# Reading a Nanobody Interface on Sorcin

Consider the chemical problem posed by this site on sorcin, isoform 2, a calcium-binding protein. Its helices and loops put oily side chains close to acidic and basic ones. A binder had to cover the greasy parts without stranding a charged or polar group away from water. How did a nanobody cope as its side chains were exchanged?

Here is the target: MQYGGAPGGPAFPGQTQDPLYGYFAAVAGQDGQIDADELQRCLTQSGIAGGYKPFNLETCRLMVSMLDRDMSGTMGFNEFKELWAVLNGWRQHFISFDSDRSGTVDPQELQKALTTMGFRLSPQTVNSVAKRYSTSGKITFDDYIACCVKLRALTDSFRRRDSGQQGVVNFSYDDFIQCVMTV

And here is the starting nanobody: QVQLVETGGGLVQAGGSLRLSCAASGRTFSIYAMAWFRQAPGTEREFVALIEPFRDTYYADSVKGRFVISRDNDKNMAYLQMNSLKSEDTAIYYCGAAPGVPIRISDYEKLDYYWGQGTQVTVSS

Here is the predicted structure of the unmutated complex.
């Protein structure tokens, strides 16, 4: 018996017009929540990456942590919809730089993309990040998304410690390791 | 690029409510921070509220607790629910869209926004 041929059937208001619910419901437990492993399967099955390489589990863990307000390690359908909208926006942004349709951008295009997305980083920092996410001088779609997700997660973690919103935080060694390693 | 159109302005009695809407065009609405600013005659444009792509919100102290910003990424819409309006809230309200993950609140006020044309809100005593 085949399910999901018509996602968002009429029994679920607000979801009857949302094709994403079928992908979410296929992996969600009885509590309507998905963890990072389930998110990875859901995103892969939904085809958000198109012809690009699917996201790895580490990137999906970061996605969950970005949206996991209660530290449960899971997300619900509303959070999944928000994530999907942002990932689709990031995909369209990536495509705008991938002018030759190679499926990759170069580090300079990544630098411009991060700046356009509002990350206020020095040119030296952006260059280092671009090199870190490059393979043979090119950055794939999945690495681009991983970079965006990681930067957002680190920024959120930094903001939580920057109570005075000064853009500077003093770290003990232990605090620094905790901040960096739990993202 | 993004084009923005505000609606919902008008005349309201002090203590009343209005809901402003901002319709956005463009395929990347979901990655933009959406903001409202306002400008009374003879003043500089003033930050009111901002909502990030993942729905974190920020408010000016003068409106905190009275105004609620929200967004609907499916409809490319941002909203400002304004409650308990005061005469000093009288202004032209502008919707703005910008990429948005700055660390400091003052950086949100200085982003390179795409702007709408504005909508007038007048609060009568």

Residues are numbered sequentially along each chain, with no antibody numbering scheme. Every structure and outcome here came from a structural model, so treat them as plausible predictions that no experiment has checked. Each variant was built on, and compared with, the best design up to that point, which I'll call the current lead.

## 1. I31M and E52D

The first variant combined I31M in CDR1 with E52D in CDR2, and it was predicted to bind far more weakly. The binder's Ile31 had rested against sorcin's Gly89, Trp90 and His93, while its Glu52 formed salt bridges with the target's Arg152 and Arg159. Afterwards, no reliable binding arrangement emerged. Methionine is more flexible than isoleucine, and aspartate has less reach than glutamate, so either edit could have been responsible.

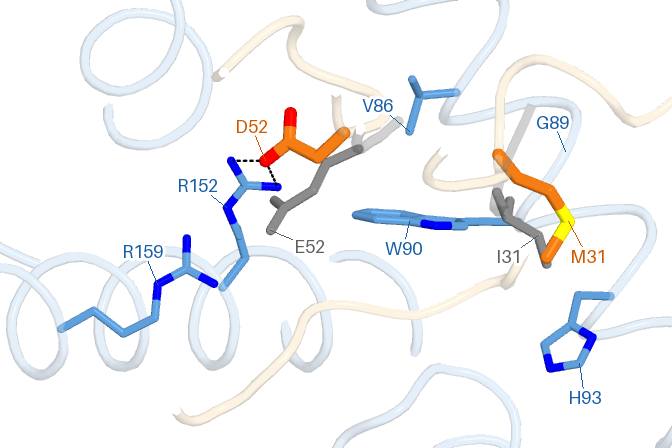
I31M and E52D near the target's Trp90, His93, Arg152 and Arg159, with old side chains gray, new ones orange and target residues blue. Throughout, dashed lines are the polar contacts of just the one model drawn; the text goes by what most predictions agree on, which may be fewer bonds.

## 2. S30N and G100D

Next came S30N in CDR1 and G100D in CDR3, a pair that badly underperformed in silico. The binder's Ser30 had hydrogen-bonded to the backbone of sorcin's Ala85, and its Gly100 had made a backbone-to-backbone hydrogen bond with the target's Met117. The model could not place this variant with confidence. Such close approaches may leave little room for larger side chains.

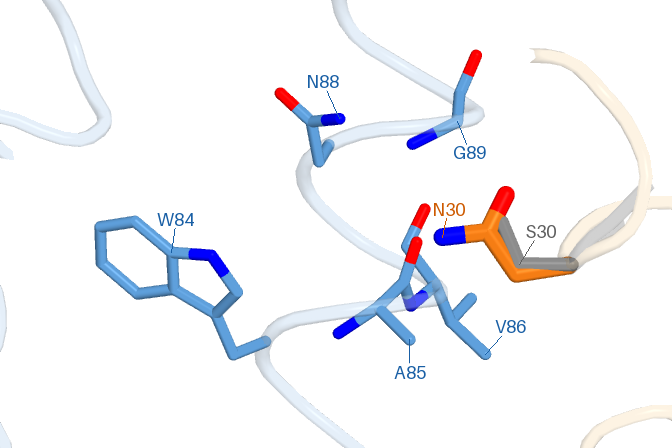
S30N near the target's Ala85, Val86 and Gly89, with the variant laid onto the earlier design's pose.

## 3. F54Y

F54Y, in CDR2, was predicted to be very harmful. The binder's Phe54 had nestled among sorcin's Met66, Leu67, Leu83, Val86 and Trp90, with its backbone hydrogen-bonded to the target's Arg69. With tyrosine, the complex became uncertain. The only addition was a hydroxyl, which I suspect was too bulky or too polar for that oily pocket.

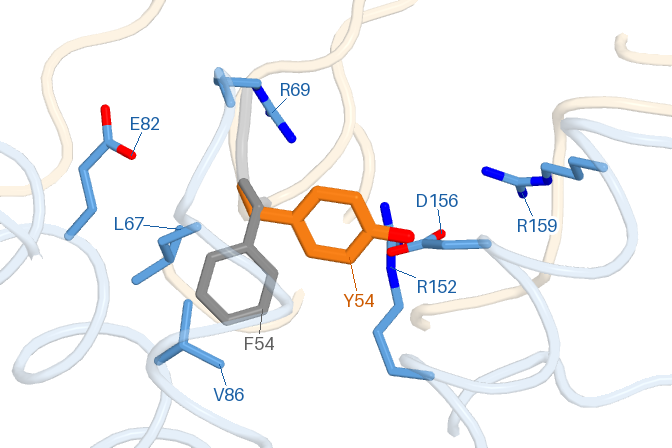
F54Y near the target's Leu67, Val86 and Arg152, with the variant overlaid on the earlier design's pose.

## 4. S30L and G100Y

With S30L and G100Y, predicted binding was much weaker. No trustworthy pose remained to show the binder's hydrogen bonds to sorcin's Ala85 and Met117. Polar replacements and now bulkier, more hydrophobic ones had fared alike, which suggested a size limit. Because the positions always changed together, I can't say which imposed it.

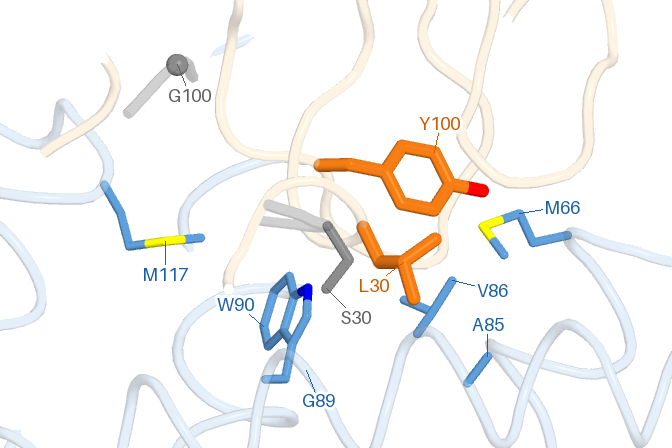
S30L and G100Y with the target's Ala85, Val86, Trp90 and Met117.

## 5. F54V

F54V fell far short of the current lead in silico. Where the binder's phenyl ring had reached from sorcin's Met66 to Trp90, valine yielded no dependable fit. Valine is nonpolar too, but probably too short to fill the space. Taken with tyrosine, this suggested that the pocket selected for both shape and chemistry.

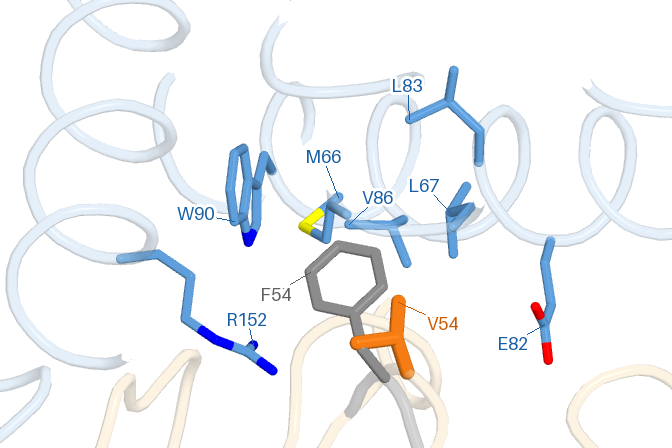
F54V amid the target's Met66, Leu67, Leu83, Val86 and Trp90.

## 6. I103Y and L111F

Together, the CDR3 edits I103Y and L111F were predicted to be harmless but no real help, so the current lead stayed. The binder's Tyr103 kept isoleucine's contact with sorcin's Phe158, spread onto its Arg159, Gln165 and Gly167, and hydrogen-bonded to its Asp162. The binder's Leu111 had only grazed the target's Arg120, and phenylalanine found no lasting partner. Notice that extra contacts did not guarantee a better design.

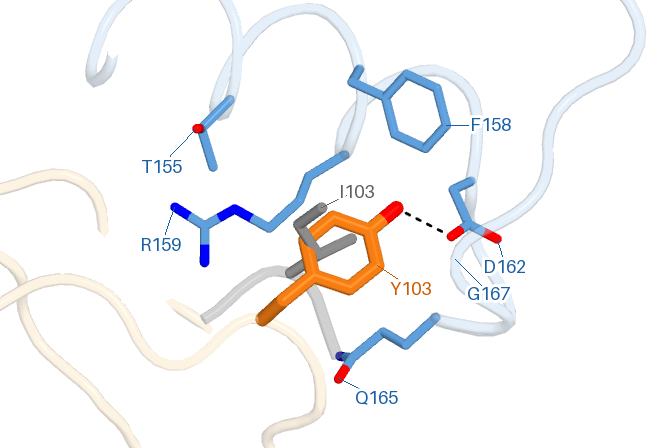
I103Y beside the target's Phe158, Arg159, Asp162 and Gln165.

## 7. T28Y and R104Y

The variant carrying T28Y in CDR1 and R104Y in CDR3 was predicted to bind more weakly. The binder's Tyr28 engaged sorcin's Gln92, His93 and Ser96, where threonine had been peripheral. Its Tyr104, however, gave up arginine's contacts with the target's Gln165 and Gln166, keeping Gly167 and adding Phe158. The binder's Ile105 also lost its backbone hydrogen bond to that Gln165. Loosening this polar loop may have outweighed the gains.

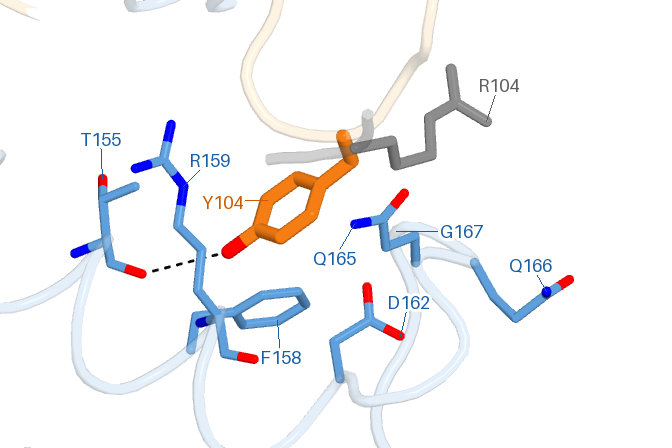
R104Y near the target's Phe158, Gln165, Gln166 and Gly167.

## 8. R27K and Y108F

R27K in CDR1 plus Y108F in CDR3 underperformed in silico, and the resulting pose was doubtful. The binder's Arg27 had merely brushed sorcin's Gln92, whereas its Tyr108 had hydrogen-bonded to the target's Arg159. Phenylalanine lacks the hydroxyl for that bond, making it the likelier culprit, although neither edit was tried alone.

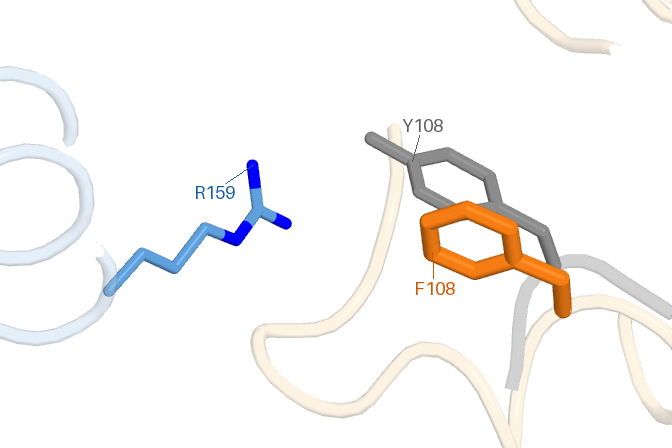
Y108F next to the target's Arg159.

## 9. V101Q and I103V

V101Q and I103V, both in CDR3, outperformed the current lead in silico and were carried forward. The binder's Gln101 still leaned on sorcin's Phe119, and its Val103 on the target's Phe158. Sorcin's Arg159 gained a contact with the binder's Ile105 but lost a hydrogen bond to its Tyr58. These small shifts did not clearly explain the improvement.

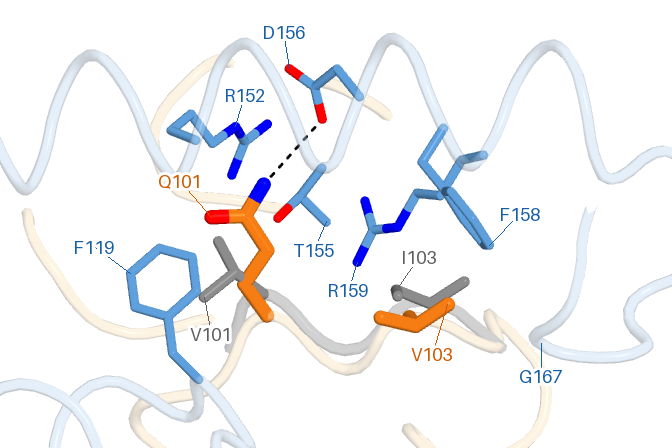
V101Q and I103V with the target's Phe119, Arg152, Asp156 and Phe158.

## 10. Y58V

The CDR2 edit Y58V was predicted to be harmful. By now the binder's Tyr58 only skimmed sorcin's Arg159, and valine only skimmed its Gln165. Yet that arginine lost contact with the binder's Ile105 and its hydrogen bond to the binder's Tyr108. Perhaps the ring at position 58 had been bracing CDR3, a role that direct contacts would not reveal.

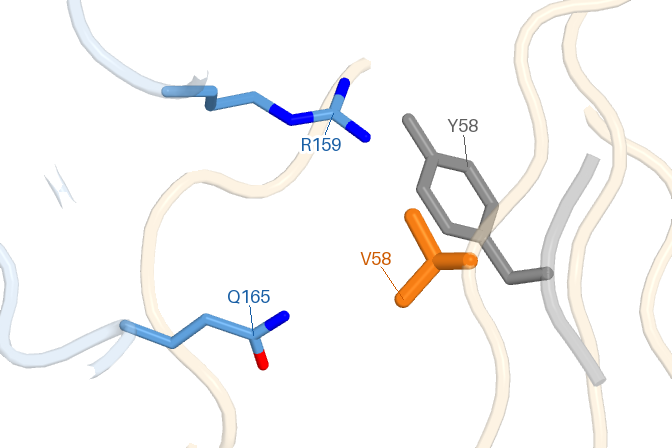
Y58V near the target's Arg159 and Gln165.

## 11. P99L

P99L, in CDR3, was predicted to bind more tightly and became the current lead. Like proline, the binder's Leu99 lay against sorcin's Thr116 and Met117. The differences appeared elsewhere: the binder's Ile31 reached the target's Val86 and Met117, and its Phe54 reached the target's Arg152, though its Gln101 left sorcin's Phe119. Releasing proline's backbone constraint, or adding nonpolar bulk, may have let neighboring loops settle closer.

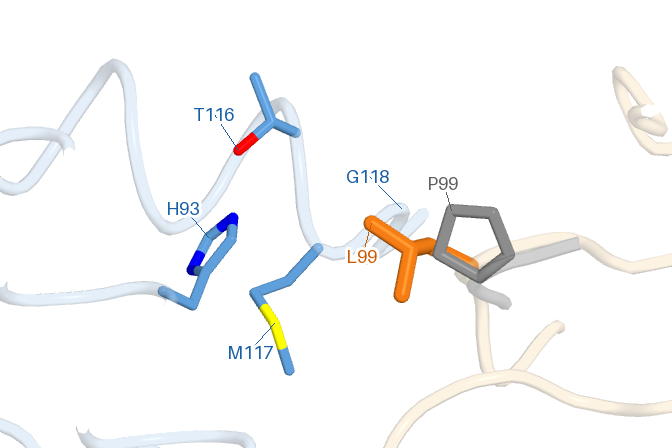
P99L beside the target's Thr116 and Met117.

## 12. R27T and F54Y

Pairing R27T with F54Y made predicted binding far weaker. The binder's Arg27 had by then formed a hydrogen bond with sorcin's Gln92, which threonine did not keep. Its Tyr54 stayed near the target's Met66, Leu67, Val86 and Arg152, but lost Leu83, Trp90 and the backbone bond to Arg69. That looked like a poorly seated ring, consistent with F54Y alone, though R27T may have contributed.

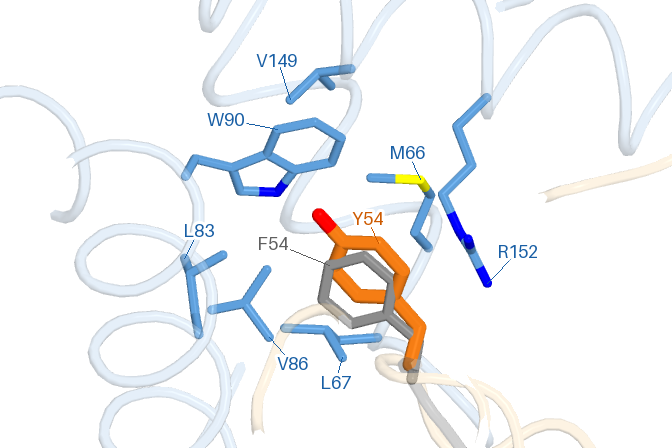
F54Y among the target's Met66, Leu67, Leu83, Trp90 and Arg152.

## 13. I31V and I105S

I31V and I105S, in CDR1 and CDR3, were jointly predicted to be very harmful. The binder's Ile31 had spanned sorcin's Val86, Gly89, Trp90, His93 and Met117, and valine retained only Gly89. The binder's Ser105 kept isoleucine's contact with the target's Gln165 but let go of its Arg159. Both edits removed nonpolar surface, a plausible reason for the drop.

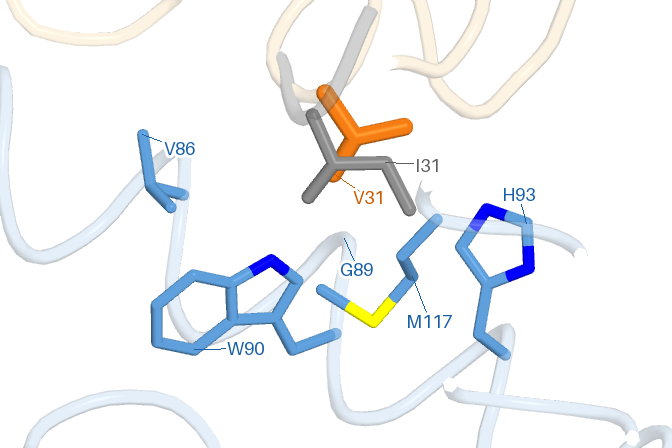
I31V facing the target's Val86, Gly89, Trp90, His93 and Met117.

## 14. S106G

For S106G in CDR3, predicted binding was essentially unchanged, and the edit was not kept. The binder's Ser106 had made a backbone hydrogen bond to sorcin's Gln165, while glycine hardly met that residue. Apparently this bond contributed little, perhaps because water could take its place.

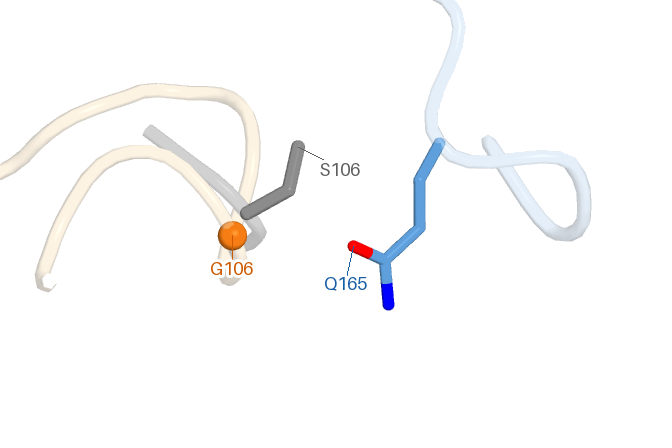
S106G next to the target's Gln165.

## 15. P53E

P53E, in CDR2, came out about level in silico, leaving the current lead in place. The binder's Pro53 had made only glancing contact with sorcin's Val86 and Arg152. Glutamate rested on the valine and formed a salt bridge with the arginine. The cost of stripping water from a carboxylate may have cancelled that attraction.

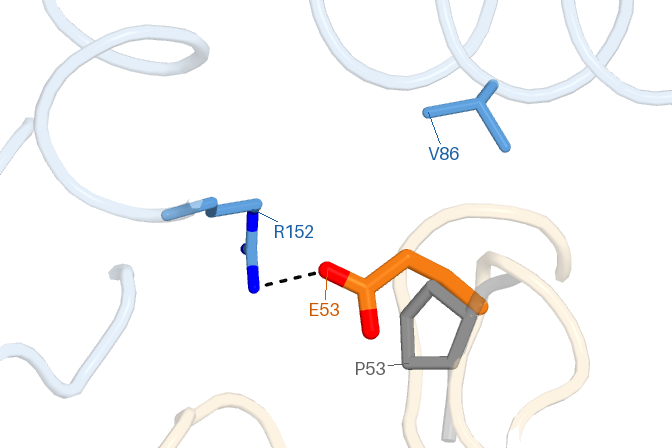
P53E with the target's Val86 and Arg152.

## 16. P53V and Q101F

The combination of P53V and Q101F was predicted to bind more tightly, and it took over as the current lead. The binder's Val53 now sat against sorcin's Val86. Its Phe101 surrendered glutamine's hydrogen bond to the target's Asp156 but covered Phe119, Arg152, Thr155, Asp156 and Arg159 there. Meanwhile, the binder's Glu52 lost its salt bridge to that Arg159. Aromatic rings can lie favorably against arginines, so broader packing probably compensated, though the credit belongs to the pair.

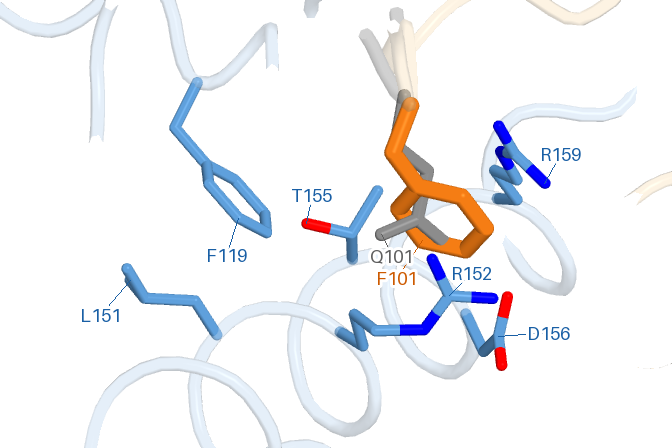
Q101F amid the target's Phe119, Arg152, Thr155, Asp156 and Arg159.

## 17. E52D and F101I

E52D with F101I underperformed severely in silico. The binder's Glu52 had held a salt bridge to sorcin's Arg152, which its Phe101 also touched. After the edits, the model found no convincing complex. A shorter acid and the loss of the flat ring could each have undermined that patch.

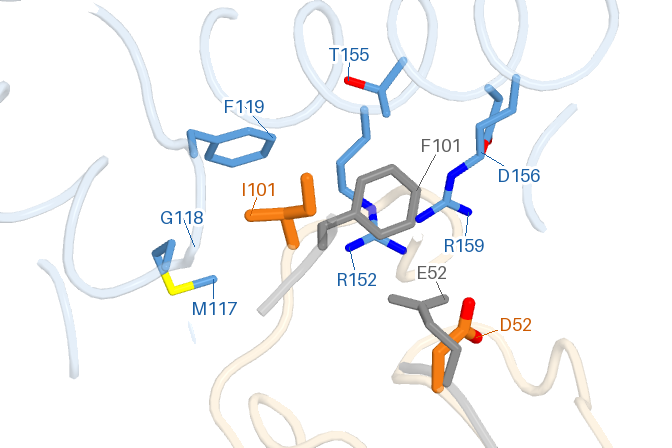
F101I and E52D near the target's Phe119, Arg152 and Arg159, with the variant superimposed on the earlier design's pose.

## What sorcin asked of a binder

The best design was variant 16, carrying P53V, P99L, V101F and I103V relative to the start. It was predicted to bind far more tightly than the starting nanobody, with a confidently modelled interface.

Here is its sequence: QVQLVETGGGLVQAGGSLRLSCAASGRTFSIYAMAWFRQAPGTEREFVALIEVFRDTYYADSVKGRFVISRDNDKNMAYLQMNSLKSEDTAIYYCGAALGFPVRISDYEKLDYYWGQGTQVTVSS

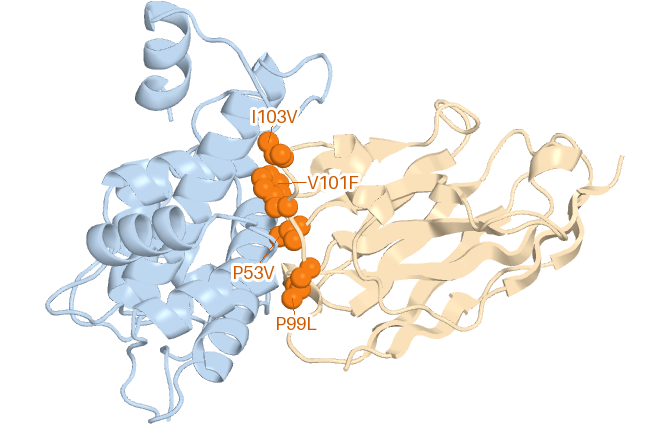
The whole final complex, with sorcin pale blue, the nanobody pale orange and side chains that differ from the start as orange spheres.

So what should you take away? Above all, the predictions favored phenylalanine at binder position 54, in the pocket lined by sorcin's Met66, Leu67, Leu83, Val86 and Trp90. They also favored leucine over proline at 99, against the target's Met117, and tyrosine over valine at 58, apparently for support.

The remaining preferences rested on paired edits and were less certain. On the binder, they were isoleucine at 31 and 105, valine at 53 and 103, and an aromatic ring at 101, between sorcin's Phe119 and its arginines. Polar anchoring came from the binder's Glu52 to the target's Arg152, its Tyr108 to the target's Arg159, and its Arg104 along the loop around sorcin's Gln165.

The predictions argued against adding a hydroxyl to the binder's Phe54 or shrinking it and, more tentatively, against enlarging its Ser30 and Gly100 or shortening its Glu52. Extra polar contacts were not enough on their own. The favored binder filled sorcin's nonpolar surfaces closely and kept its polar anchors within reach.